Biochemist: The surface this nanobody covers on peptidyl-tRNA hydrolase spans helices, strands and loops, mixing hydrophobic and charged side chains.

The target is: MDYKQVILVREDLKLTRGKMSAQASHASVGAVLKSHKDDIKKWQDCGMKKVVLKVKDLAELYSYKQKAEDAGLVCMLIIDAGHTHLEPNTVTCLGIGPDKVEKIDKVTGGLPLVN

The starting binder is: EVQLLESGGGEVQPGGSLRLSCAASGFKNKKLFVSWYRQAPGKQREWVSTIQNKGATAYAESVKGRFTISRDNAKNTLYLQMSSLRAEDTAVYYCAAEKNDGGHERGAFAPLNEYWGQGTLVTVKP

Backbone model:
């Protein structure tokens, strides 16, 4: 049974590669810390697969948070405390899972990858 | 401790308007990320609208153009102005606060602690 984690990043924020990497790392760790140990272990056994997808704006991010929560997926919303590029307390990304690939794909399978 | 109290719900005819309020206490000069949710009988709670710290707003597609979220930071009060109400807007409306924990420096994230009010009922008569 295959497991993965998905991270959704806001396209409208135009995050630099370094900032996107840091924010995605926060989402990944935060979601794992909320996850049941059995799901974490299964995900580790699958190589800790991660997929980073983009959403267009804050409204779309919240729409997917709702869909993921309705599907029973662990979610972690990341708020950046502030950088020179972002307003303080800006929502940047959402961590989803780790969980079964088919369960996550029902929610996020239509979203584009971050290039 | 963060406490949220919704008010302003009631009974209204289709096409009518209501203004919901959410009084917040227990905030220590933190600008919170605050949202409205709703739950119709027998359905799951759904997101309605969010306002970010500096005032940027987002709305669920089902309410966009009809509902307006706003905040009065001096009163620590969140508002939802609802207009053009429809029968499908009948629900218990909740405000929720998502708060950064302390220890936030330069790009650090905070696990959000969700706080919920007890809800206020909006009934739109058929």
């Amino acid at each position: 049974m295959d497991y993965k984690q998905v991270i959704l990043v806001r396209e409208d924020l135009k995050l630099t590669r370094g900032k996107m990497s840091a924010q995605a790392s926060h989402a990944s760790v935060g979601a794992v810390l909320k996850s049941h140990k059995d799901d974490i272990k299964k995900w580790q056994d699958c190589g800790m697969k991660k997929v980073v997808l983009k959403v267009k704006d804050l409204a779309e991010l919240y729409s997917y948070k709702q869909k993921a929560e309705d599907a029973g997926l662990v979610c972690m919303l990341i708020i950046d405390a502030g950088h020179t590029h972002l307003e303080p307390n800006t929502v940047t990304c959402l961590g989803i899972g780790p969980d079964k690939v088919e369960k996550i794909d029902k929610v996020t399978g239509g979203l584009p990858l971050v290039n | 401790e963060v406490q949220l109290l919704e008010s302003g719900g009631g009974e209204v005819q289709p096409g009518g308007s209501l203004r919901l309020s959410c009084a917040a206490s227990g905030f220590k000069n933190k600008k919170l990320f605050v949202s409205w949710y709703r739950q119709a009988p027998g359905k799951q709670r759904e997101w309605v609208s969010t306002i970010q710290n500096k005032g940027a707003t987002a709305y669920a597609e089902s309410v966009k153009g009809r509902f307006t979220i706003s905040r009065d930071n001096a009163k620590n009060t969140l508002y939802l102005q609802m207009s053009s109400l429809r029968a499908e807007d009948t629900a218990v409306y909740y405000c929720a606060a998502e708060k950064n924990d302390g220890g936030h420096e330069r790009g650090a994230f905070a696990p959000l602690n969700e706080y919920w009010g007890q809800g206020t009922l909006v009934t739109v008569k058929p």

Structural biologist: Nothing here has been made or assayed; structures and binding effects alike are predictions. Numbering is sequential along each chain, not an antibody scheme.

Biochemist: If the binder carries K to N at position 54, A to S at 108 and F to K at 109, does binding strengthen?

Structural biologist: No, predicted binding stays about the same, so the start stands. In CDR2, N54 still touches target E87. In CDR3, S108 hydrogen-bonds to target Q23 and H26, perhaps offsetting the loss of F109's hold on target H26 and I78.

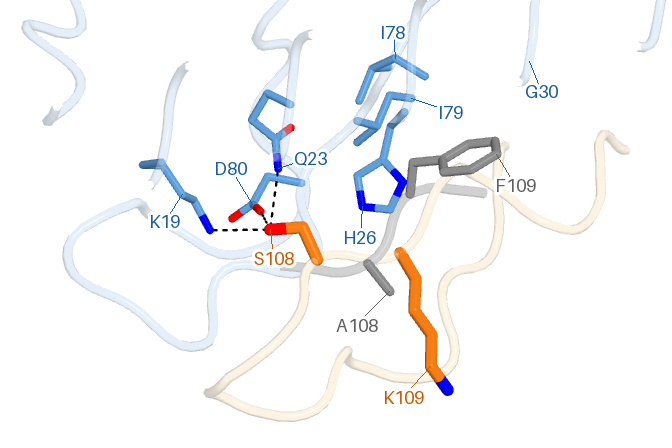
F to K at 109 and A to S at 108 (old gray, new orange) near target Q23 and H26 (blue). These views use one predicted model apiece and draw its polar contacts as dashes; the text goes by what most predictions agree on, which may be fewer bonds.

Biochemist: Sort Y to W at position 59 with F to N at 109: stronger, weaker or unchanged?

Structural biologist: Unchanged in the prediction, so neither carries forward. Either ring at CDR2 position 59 only grazes target A59. N109 loses target I78 but retains the hydrogen bond to target H26, which uses its backbone.

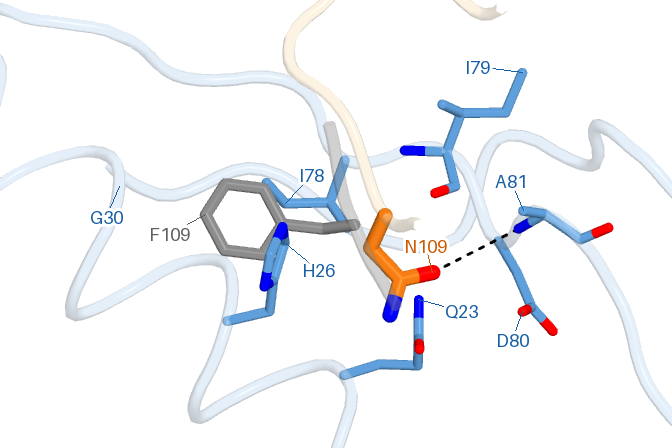
F to N at 109, near target H26 and I78.

Biochemist: Does Q to E at position 52 with A to Y at 58 reduce affinity?

Structural biologist: No, it raises predicted affinity, giving the best design so far. Both CDR2 residues now reach target R10, E52 by a salt bridge and Y58 by a hydrogen bond, while still lying against target L58. The pose shifts, and framework W47 loses its bond to target Q66. Engaging the positive arginine plausibly helps, though neither mutation is isolated.

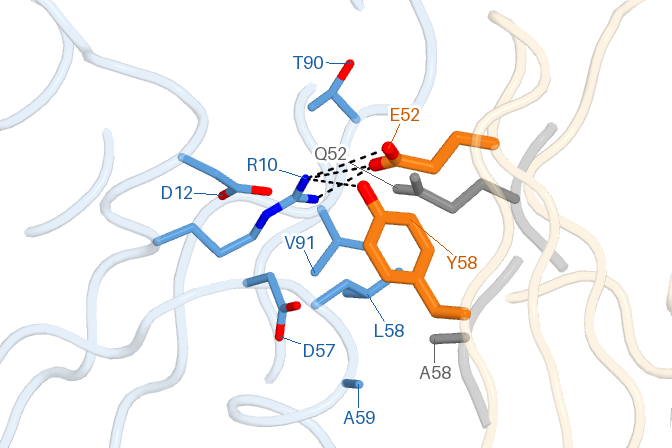
Q to E at 52 and A to Y at 58, near target R10 and L58.

Biochemist: Would you keep L to F at position 32 with G to D at 107?

Structural biologist: Modelled binding hardly shifts, so they are left out. CDR1 position 32 only brushes target N89 either way. D107 approaches the similarly negative target D80 without evident net cost.

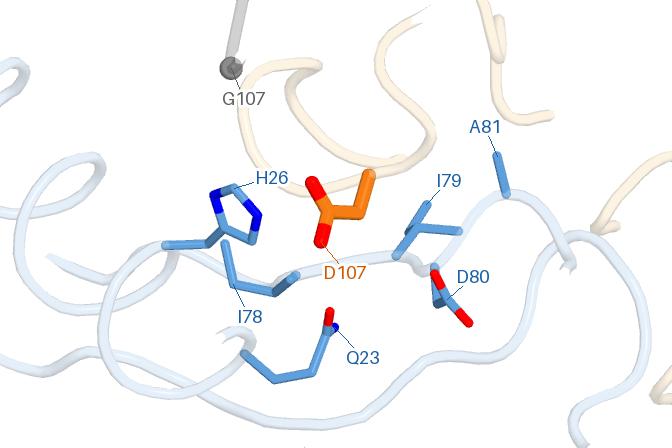
G to D at 107 near target D80, with the old binder overlaid on the new pose.

Biochemist: Is F to V at position 33, E to Q at 52, K to I at 99 and N to L at 100 an improvement or a regression?

Structural biologist: A large predicted regression, with no reliable placement of the binder. Previously F33 touches target V91, N100 touches target A81, and K99 has no stable partner. Shrinking the ring and neutralizing E52 may both hurt.

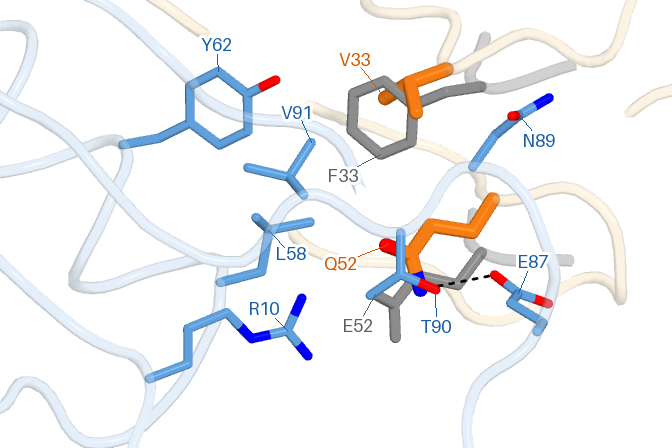
F to V at 33 and E to Q at 52, near target R10 and V91.

Biochemist: What do you anticipate from E to N at position 105, A to G at both 108 and 110, and L to V at 112?

Structural biologist: A predicted improvement, and all four CDR3 mutations carry forward. V112 rests on the hydrophobic target I79, where leucine has no steady contact; the other three touch the target lightly. Hydrogen bonds also appear from K54 to target E87, E98 to target Y62, and N100 to target I79's backbone. The glycines may help the loop settle.

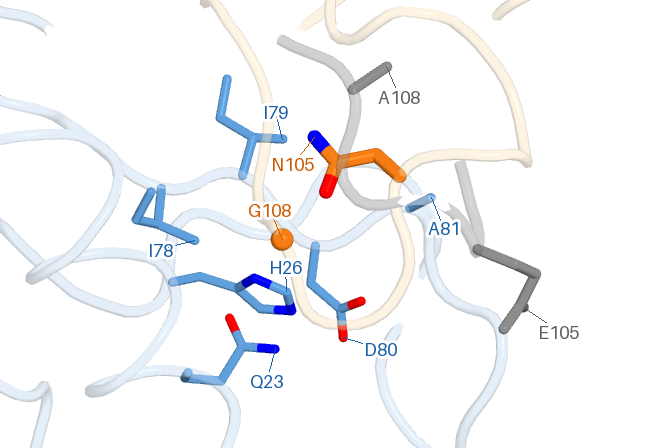
A to G at 108 and E to N at 105 near target H26 and A81, with the old binder overlaid on the new pose.

Biochemist: With L to Y at position 32 and N to D at 100, does binding strengthen?

Structural biologist: No, it is predicted to weaken. Y32 merely skims target N89, while D100 gives up the packing and hydrogen bond with target I79. Aspartate lacks asparagine's hydrogen-bond donor, which may explain this.

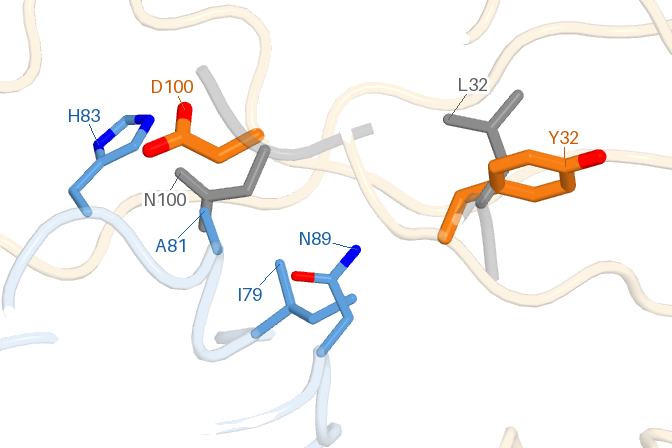
N to D at 100 and L to Y at 32, near target I79 and N89.

Biochemist: How would you sort F to M at position 33, T to L at 50 and Y to I at 58?

Structural biologist: Much weaker by prediction, with no trustworthy pose. All three original residues contact target L58, and F33 also meets target Y62 and V91. Removing two rings probably spoils that hydrophobic fit.

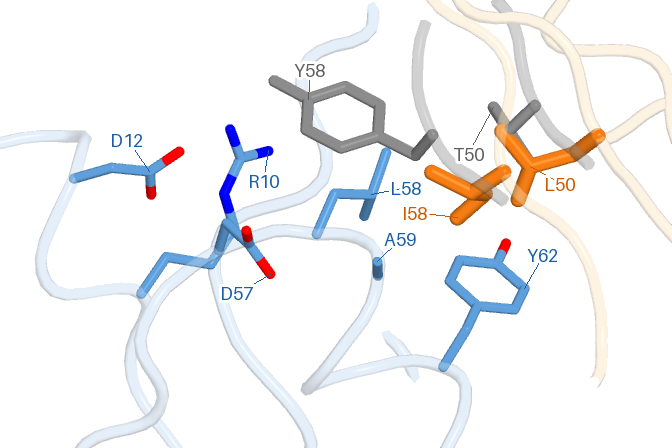
Y to I at 58 and T to L at 50, near target L58 and Y62.

Biochemist: Does F to L at position 33 with Y to R at 58 reduce affinity?

Structural biologist: Yes, predicted affinity falls sharply, and the pose is uncertain. Y58 lies across target D57, L58 and A59. Arginine might be repelled by nearby target R10, but F33's ring disappears too.

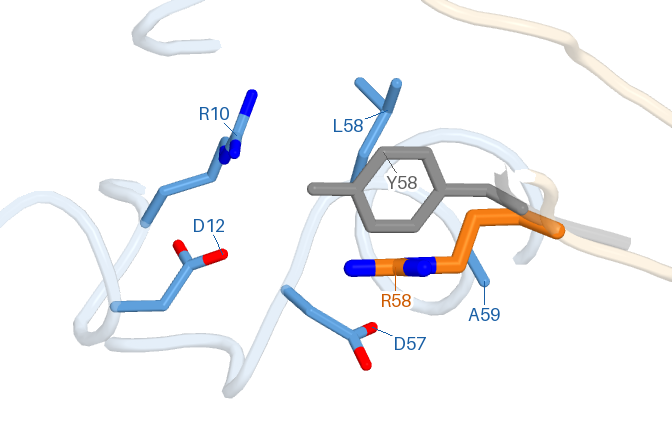
Y to R at 58, near target R10 and L58.

Biochemist: Keep or drop Y to R at position 58 with P to G at 111?

Structural biologist: Drop it; computed binding suffers badly, and no dependable complex emerges. P111 only grazes target M76, so suspicion falls on replacing Y58, although glycine could also loosen CDR3.

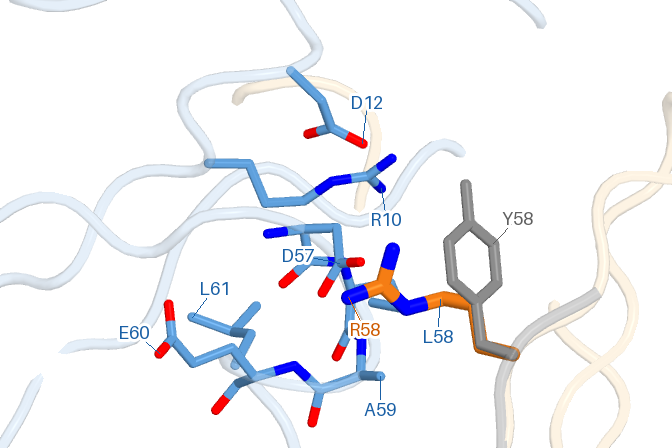
Y to R at 58, overlaid on the earlier pose near target D57 and L58.

Biochemist: Is E to K at position 52 with K to N at 54 an improvement or a regression?

Structural biologist: A severe predicted regression, without a settled pose. K52 would face target R10 with like charge, a likely cause. N54 appears earlier in a neutral variant, though replacing K54 could now disturb its bond to target E87.

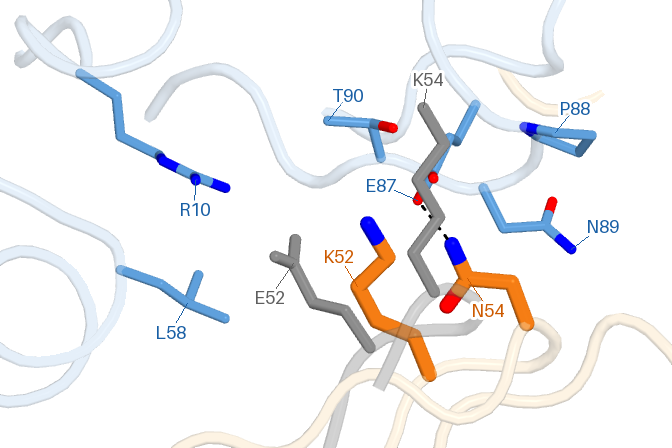
E to K at 52 and K to N at 54, near target R10 and E87.

Biochemist: What do you expect from N to S at position 53, Y to N at 58 and G to F at 107?

Structural biologist: A predicted decline. S53 loses the hydrogen bond to target P88, the smaller N58 no longer reaches target D57, and F107 loses glycine's backbone bond to target H26. N100 also releases target I79, so the blame may be shared.

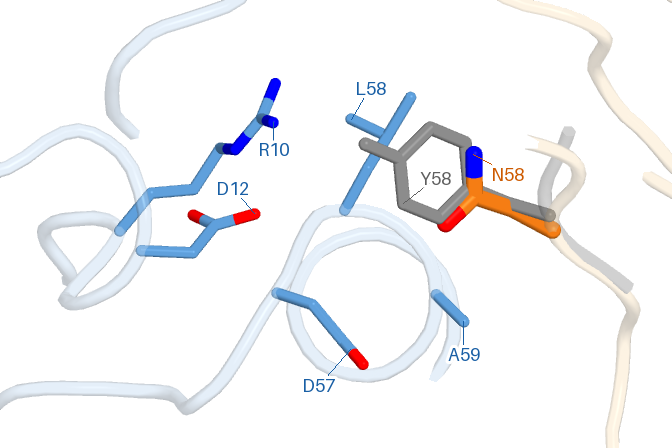
Y to N at 58, near target D57 and L58.

Biochemist: With E to K at position 52, E to L at 98, G to V at 108 and F to N at 109, does binding strengthen?

Structural biologist: No, modelled binding weakens greatly, leaving the new contacts unclear. Reversing the charge opposite target R10 is again suspect. E98's bond to target Y62 is also forfeited, and F109's packing around target H26 and G108's flexibility are at risk.

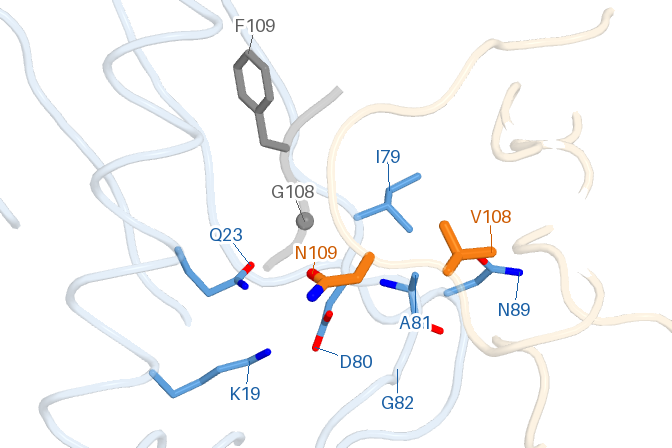
F to N at 109 and G to V at 108, overlaid on the earlier pose near target Q23 and I79.

Biochemist: Sort K to N at position 31, E to L at 98 and F to G at 109.

Structural biologist: Stronger by prediction, and now the best design so far. N31 keeps the backbone bond to target N89 and adds contact with target P88. L98 trades the bond to target Y62 for light, mostly hydrophobic contacts. G109 swaps ring packing for a backbone bond to target H26, and N105 gains one to target H83. No single mutation can take the credit.

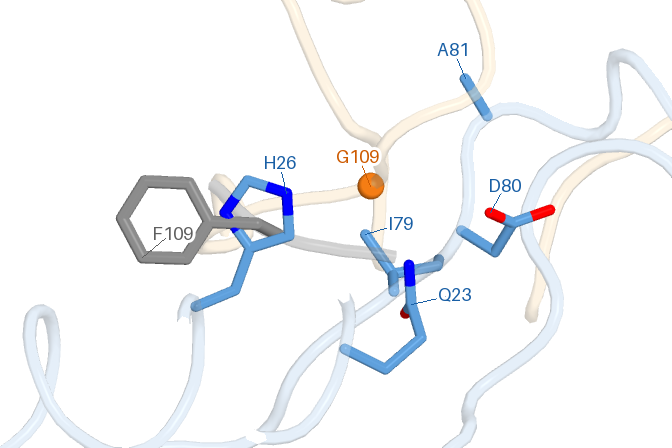
F to G at 109 near target H26, with the old binder overlaid on the new pose.

Biochemist: Do Y to R at position 58, N to D at 100, N to F at 105 and R to K at 106 reduce affinity?

Structural biologist: Yes, expected affinity drops steeply, with no credible pose. R58 and D100 both recur from weaker variants, and replacing N105 and R106 may disrupt their contacts with target H83.

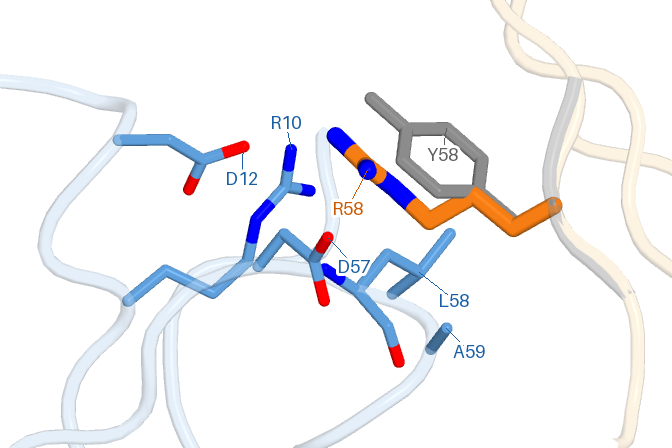
Y to R at 58, overlaid on the earlier pose near target R10 and D57.

Biochemist: Keep or drop T to F at position 50, Y to I at 58 and G to Y at 107?

Structural biologist: Drop it; predicted binding suffers greatly. F50 adds contact with target Y62, but I58 loses target D57 and Y107 loses the backbone bond to target K19. Bonds to target N89 and H83 vanish too, suggesting that added bulk displaces the loops.

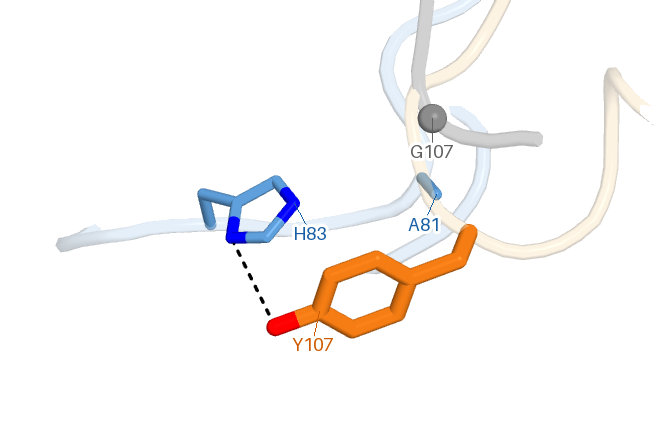
G to Y at 107 near target A81 and H83, with the old binder overlaid on the new pose.

Biochemist: Which design is best overall?

Structural biologist: The one combining N31, E52, Y58, L98, N105, G108, G109, G110 and V112. It is predicted to bind far better than the start, with moderate confidence in its interface.

Its sequence is: EVQLLESGGGEVQPGGSLRLSCAASGFKNKNLFVSWYRQAPGKQREWVSTIENKGATYYAESVKGRFTISRDNAKNTLYLQMSSLRAEDTAVYYCAALKNDGGHNRGGGGPVNEYWGQGTLVTVKP

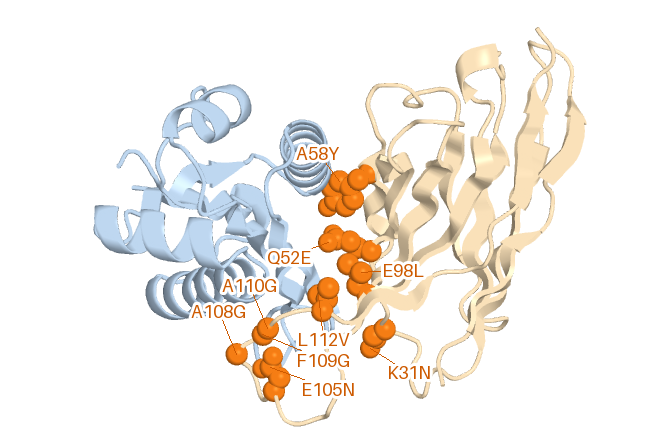
The final complex, target pale blue and binder pale orange, with mutated side chains as orange spheres.

Biochemist: So what does this target want from a binder?

Structural biologist: The predictions favor an acid at binder position 52 opposite target R10, and aromatic rings at 33 and 58, which join W47 and T50 over target L58, A59, Y62 and V91. In CDR3 they favor asparagine at 100 and a compact hydrophobe at 112 against target I79, plus glycines whose backbones bond to target K19, H26 and I79. N31, K54, N105 and R106 hold the target's stretch from H83 to N89.

Because the mutations come in groups, these preferences are inferences. The predictions argue against positive charge at binder positions 52 or 58, losing either ring, aspartate at 100 and bulky aromatics at 107.